Student: The target is a DUF4145 domain-containing protein from Alphaproteobacteria, with this sequence: MFYPRAASRGPVPTTVPVEIGNDYKEAVEVLPISPKASAALSRRCLQNMLRAKGYKASDLAKEIDLFLADPRLPLDVQTTVDAIRNFGNFSAHPITDNTSLQIIDVEPHEAEWCLDIIEQLFDHFYVKPAETAAKKAALDAKLAAAGKPLSKG

The starting minibinder is: SRSAEIVRRLRRGGGRGSRRRRRALREAERHYRIERAFERAIRDLREEDRRGRLSRRERRELAELVRTYKRFRKSGLPPLELL

Predicted structure:
Amino acid sequence: MFYPRAASRGPVPTTVPVEIGNDYKEAVEVLPISPKASAALSRRCLQNMLRAKGYKASDLAKEIDLFLADPRLPLDVQTTVDAIRNFGNFSAHPITDNTSLQIIDVEPHEAEWCLDIIEQLFDHFYVKPAETAAKKAALDAKLAAAGKPLSKG
Amino acid sequence: SRSAEIVRRLRRGGGRGSRRRRRALREAERHYRIERAFERAIRDLREEDRRGRLSRRERRELAELVRTYKRFRKSGLPPLELL
């Protein structure tokens, strides 16, 4: 007898670091078999993303707090990551308990919410910045071909 | 693991791939990836337990996760003789 297959969520953007993308892919594939395993991998993926972007502290709860404290954070990203804070409240230790953002009794929809949050952070941390850099590079190429100074931004 | 063994066998002998063999290979590869996903999740939680960060209830949840992994590892693949 075969276990059911996970539903596809589409490919990981190529600008996402391979290690981070692999944690996400595994979380997606294991979801229909074990939401607990999926949530644990999503937690690892989130922590690795935050640390890669300089939001480092002693545990994930504090790292989330550092990220949410950034005043430049777009509102839609704030709302998404604030949901991450509430995800930690499904553990036996409330998010204010800095020892634990643990998985306990994770329901399938909660594990799916974690994946949704990860996808929005891929867009924020890796896709949007790469699009901006590509637009600048294209503009600079046109300016250089015309013998003009490169763009400043 | 059994999925890893099936993948090795199908890749070594697979010069004359049928649709059935290609499907079986994809299923074994998927099964092996899920086994690895379980193993990584369990490793992370065991590390948290070693650091004293799991409650008694969380340790019970980890034990259940390990049992789910073991059941998954044993099943979900066709017998090797059918490949």

Tutor: All structures and mutation effects here are inferred from computer predictions, not measured.

Student: If the starting design acquires P79Y in the first round, which way does binding move?

Tutor: Upward, by prediction, so this becomes the template. Position 79, in the binder's third helix, has no steady target contact as proline or tyrosine. Elsewhere, binder R33 gains packing against target E29, and binder R57 rests against target H93 and hydrogen-bonds to it. Any benefit seems indirect.

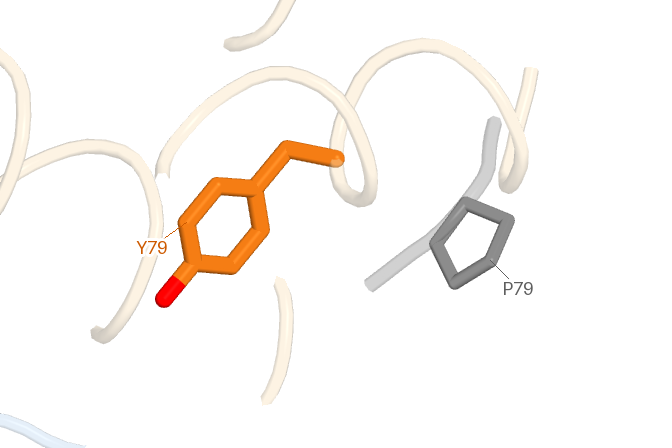
P79Y, with the old binder laid onto the new pose, the old side chain gray and the new one orange; target residues, blue in close-ups, are too distant to appear. Here and below, any dashes link polar atoms that lie close in one sampled model; the text follows the consensus of the predictions, so the two can differ.

Student: Is binding diminished in the L65F variant?

Tutor: Yes, greatly diminished in the prediction. L65, in the binder's third helix, sits against target A37. With phenylalanine, the binder cannot be placed confidently. The ring may be too bulky to fit so close to the target helix.

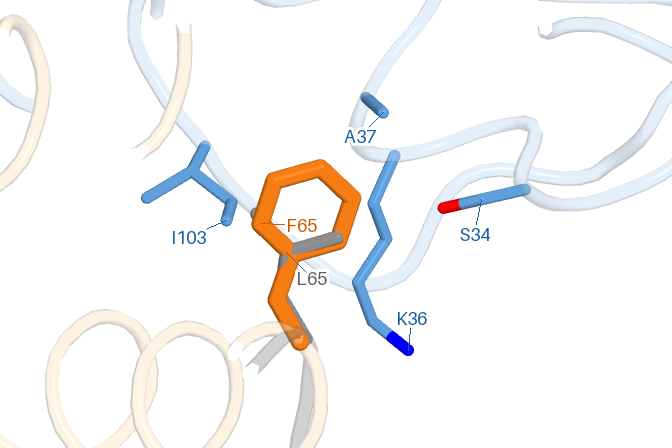
L65F laid onto the earlier pose, with target S34, K36, A37 and I103.

Student: Is the R53H variant worse at binding than the template?

Tutor: Yes, it is predicted to be far worse. In a binder loop, R53 only grazes target S58, N98 and T99, while histidine grazes target S100. Binder E61 also loses its packing against target D105. These small changes don't explain so large a drop.

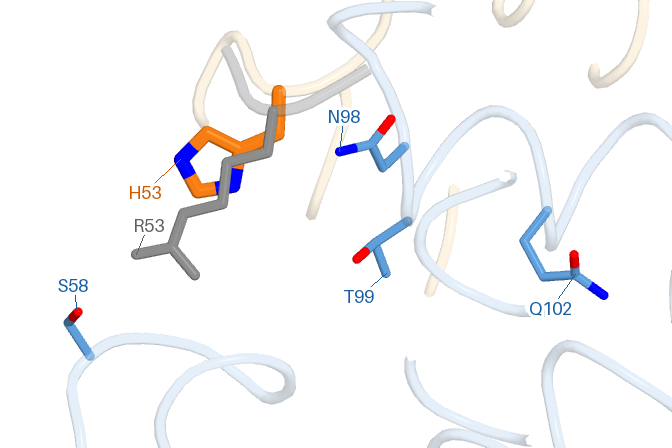
R53H, with target S58, N98, T99 and Q102.

Student: Does binding get worse or better with E64R?

Tutor: Worse, the prediction says. E64, in the binder's third helix, forms a salt bridge with target K36. Arginine puts a positive charge beside that lysine, plausibly turning attraction into repulsion. Binder R57 also loses its hydrogen bond to target H93, and binder E61 its packing against target D105.

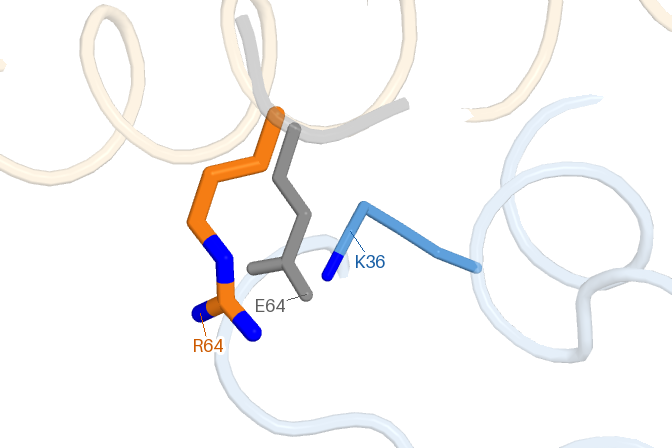
E64R, with target K36.

Student: Would E64Y compromise the binder's hold on the target?

Tutor: Yes, the predicted hold is severely compromised, and no reliable bound arrangement emerges. Tyrosine is neutral, but it too gives up the salt bridge to target K36. Both substitutions suggest that the negative charge is useful here.

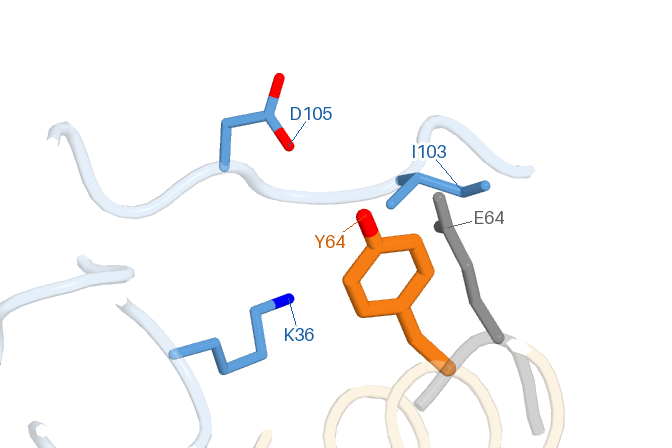
E64Y, with target K36, I103 and D105.

Student: Does the F72L variant outperform the template at binding?

Tutor: No, it is predicted to underperform badly. F72, in the binder's third helix, lies against target Y3 and I33, and with leucine the binder's placement becomes uncertain. Leucine is still hydrophobic, but may lack the reach and flat face to cover that patch.

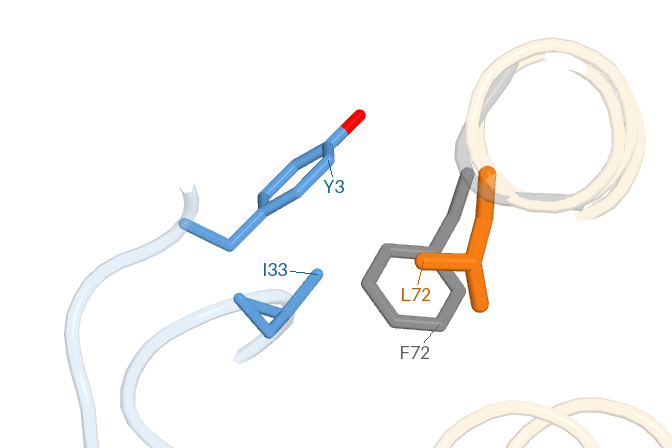
F72L laid onto the earlier pose, with target Y3 and I33.

Student: If the template acquires R30F/E58D/E61A/F72W, which way does binding move?

Tutor: Sharply downward, by prediction, with no trustworthy pose. In the template, binder R30, in the second helix, hydrogen-bonds to the backbone of target P4 and pairs with target E29. In the third helix, E58 touches target I103, E61 forms a salt bridge with target K36 and meets I104 and D105, and F72 covers target Y3 and I33. Lost charge pairs or the larger ring could hurt, but no mutation can be singled out.

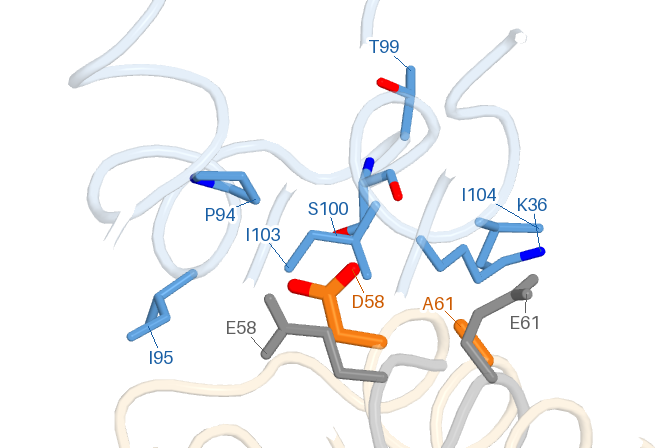
E61A and E58D, with target residues including K36, I103 and I104.

Student: Is binding diminished in the D44Y variant?

Tutor: No, predicted binding is enhanced, and D44Y joins the template. D44, in the binder's second helix, has a salt bridge with target R44. Tyrosine trades that for packing against target R43 and R44 and hydrogen bonds to R43 and Q47. An aromatic ring can lie along arginine side chains, which may outweigh the lost charge pair. The gain comes even though binder R53 nears the like-charged target R51 and binder E61 loses packing against target D105.

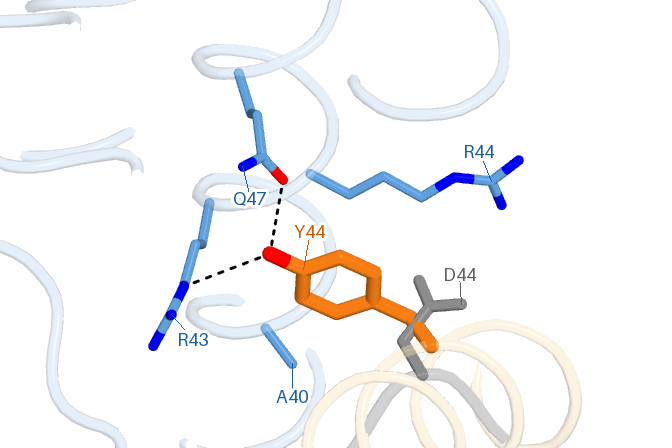
D44Y, with target A40, R43, R44 and Q47.

Student: Is the R57A variant worse at binding than this template?

Tutor: No, it is predicted to be about equivalent, and the template keeps R57. This third-helix arginine leans on target H93 and I104 and forms a salt bridge with D105, whereas alanine only brushes I104. Those contacts look useful but appear dispensable.

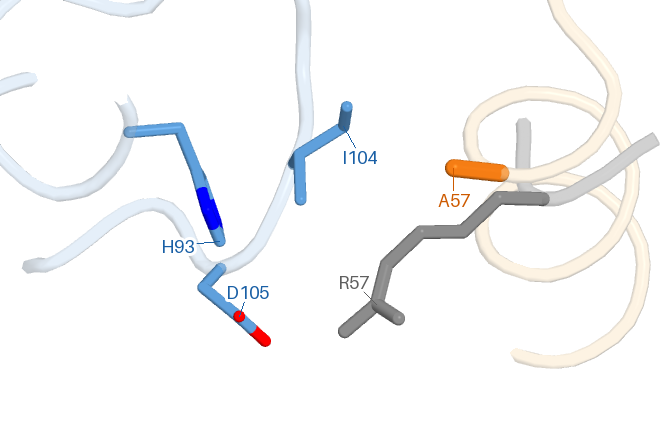
R57A, with target H93, I104 and D105.

Student: Does binding get worse or better with Y44F?

Tutor: Neither, as modelled. Phenylalanine loses the hydrogen bonds to target R43 and Q47 but still lies against target R43 and R44. That suggests the ring, more than the hydroxyl, supplies the benefit of D44Y. Tyrosine stays in the template.

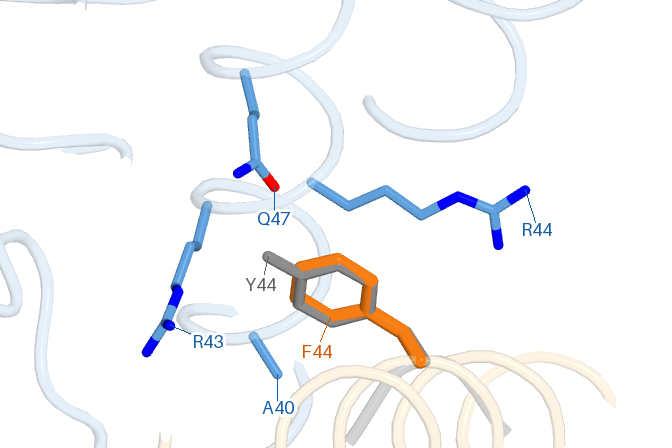
Y44F, with target A40, R43, R44 and Q47.

Student: With Y44 in place, would F72L compromise the binder's hold?

Tutor: Yes, the predicted loss is again large. Leucine makes no steady contact where phenylalanine meets target Y3 and I33. Binder E64 also loses its salt bridge to target K36, while binder R53 leaves target R51 for D59. The ring at 72 may help seat the whole third helix.

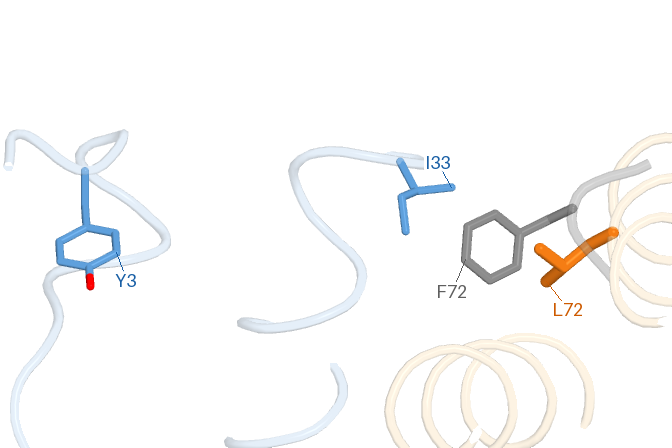
F72L, with target Y3 and I33.

Student: Does the H31W variant outperform the template?

Tutor: No, it underperforms in the prediction. H31, in the binder's second helix, scarcely reaches target Y3. Tryptophan settles against it, but binder E61 loses its packing against target K36 and moves away from D105. Perhaps the bulky ring gains its contact by disturbing the fit elsewhere.

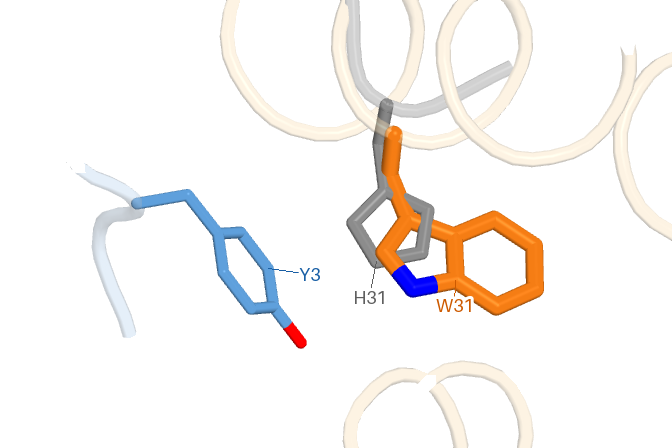
H31W, with target Y3.

Student: If the template acquires E27D/R53H/L65I/K74R in this round, which way does binding move?

Tutor: Upward, by prediction, and all four mutations are carried forward. Binder positions 27 and 74 have no steady target contact before or after. H53 keeps arginine's hydrogen bond to the backbone of target S58, adds packing against D59, and removes a like charge near target R51. I65 touches target K36 as well as A37, while binder E61 loses both its salt bridge to K36 and its unfavorable closeness to target D105. No single mutation earns the credit. R53H alone fares far worse on an earlier template, so its effect may depend on its surroundings.

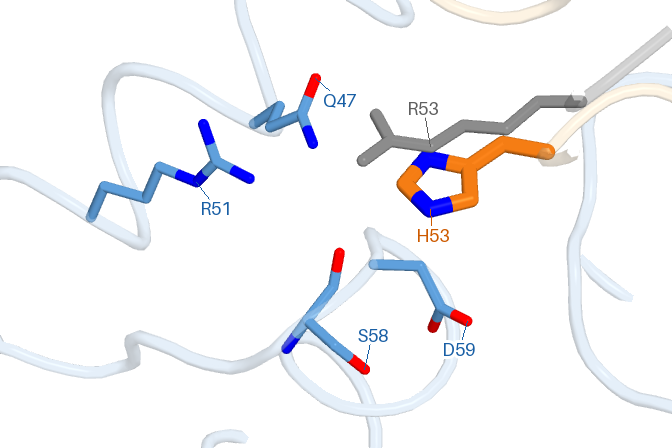
R53H, with target Q47, R51, S58 and D59.

Student: Is binding diminished in the R40Y/Y44H/E61Y/F72L variant?

Tutor: Yes, predicted binding is greatly diminished. In the binder's second helix, Y40 still touches target E26 but loses the salt bridge. H44 keeps a hydrogen bond to target R43 and packing against R44, but leaves A40 and Q47. Binder Y61 stays against target K36 and adds a hydrogen bond to E110, while binder L72 loses target I33. Binder E48 and E58 gain contact with target R43, but binder I34 and A37 part from target E29 and E26, respectively. F72L is a suspect given its earlier results, though this round doesn't isolate it.

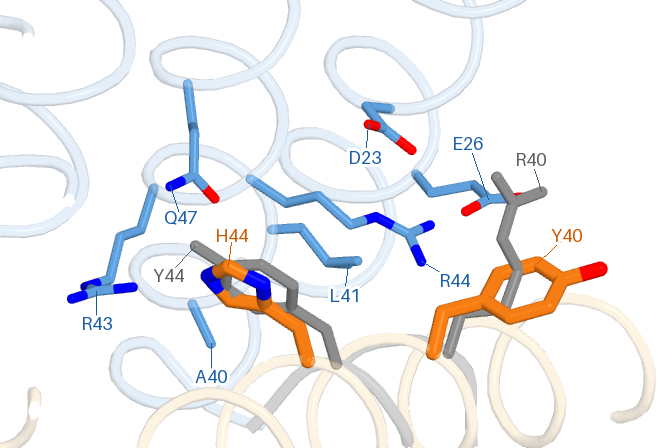
Y44H and R40Y, with target residues including E26, A40, R43, R44 and Q47.

Student: Is the Y44R/H53R/R57K/E61D variant worse at binding than the template?

Tutor: Yes, far worse as modelled, and the binder shifts. Its new arginine at 44 abandons the tyrosine's site to pair with target D23. Binder R53 loses target S58 and D59, K57 remains marginal, and D61 keeps target K36 while pairing with R43. Binder E58 gains salt bridges to target R43 and R44, but binder A37 slips from target E26 and V30 to E29. New salt bridges apparently don't replace the original fit, though the individual effects can't be separated.

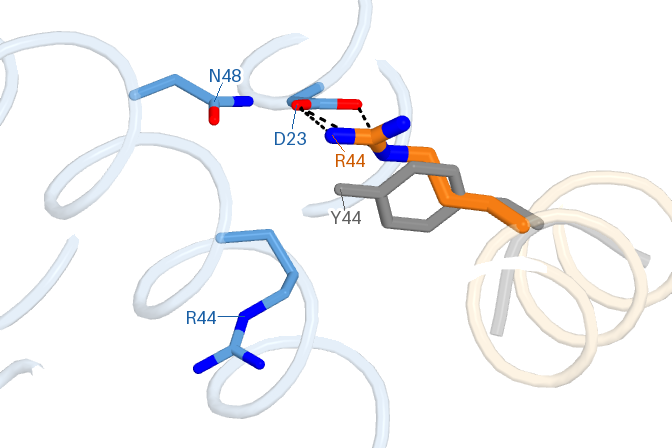
Y44R, with the old binder laid onto the new pose, beside target D23, R44 and N48.

Student: Does binding get worse or better with E61T?

Tutor: Neither, the prediction says, so E61 stays. In this template it rests against target K36 without a salt bridge. Threonine keeps that contact and adds target I103, suggesting that the charge at 61 is unnecessary here.

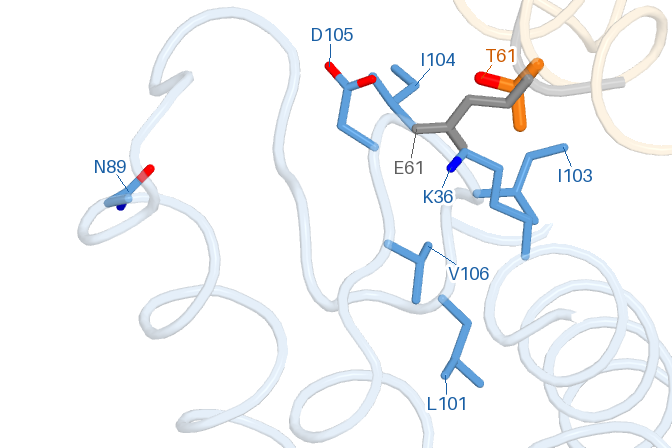
E61T, with target residues including K36, I103 and D105.

Student: Would A37P compromise the binder's hold?

Tutor: Yes, the hold is expected to weaken. Binder A37, in the second helix, nestles against target E26 and V30. Proline keeps only E26, and binder R33 loses packing against target E29. Proline lacks the backbone NH that helical hydrogen bonding needs, so it may distort this stretch. Alanine stays.

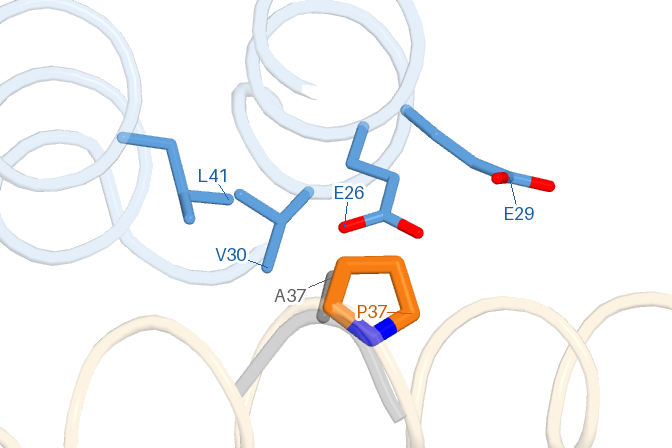
A37P, with target E26, E29, V30 and L41.

Student: Which design is best overall?

Tutor: The one carrying E27D/D44Y/R53H/L65I/K74R/P79Y. It is predicted to bind far better than the start, with a confidently modelled interface: SRSAEIVRRLRRGGGRGSRRRRRALRDAERHYRIERAFERAIRYLREEDRRGHLSRRERRELAEIVRTYKRFRRSGLPYLELL

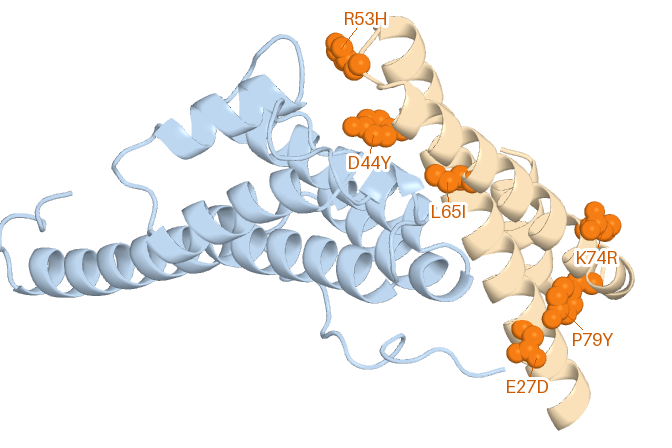
The final complex, with the target pale blue, the binder pale orange and side chains that differ from the start as orange spheres.

Student: What does this target want from a binder?

Tutor: The predictions favor a hydrophobic center, with binder I34, A37, F38, A41 and L45 covering target V30, I33, A37, A40 and L41. They also favor aromatic rings on either side: phenylalanine at binder 72 against target I33, and tyrosine or phenylalanine at binder 44 against target R43 and R44. Binder 65 suits leucine or isoleucine against target A37, and binder 64 suits glutamate beside target K36, although that pair only packs together in the final model.

Around the center, binder R33, R36 and R40 pair with target E29 or E26, binder E48 pairs with target R43, and binder H53 meets the target's S58 and D59 loop, though no round isolates a benefit from these. Binder 57 and 61 tolerate alanine and threonine, respectively.

The predictions argue against leucine at binder 72, phenylalanine at 65, arginine or tyrosine at 64, tryptophan at 31 and proline at 37. They favor preserving the fit of both contacting helices over adding contacts that disturb it.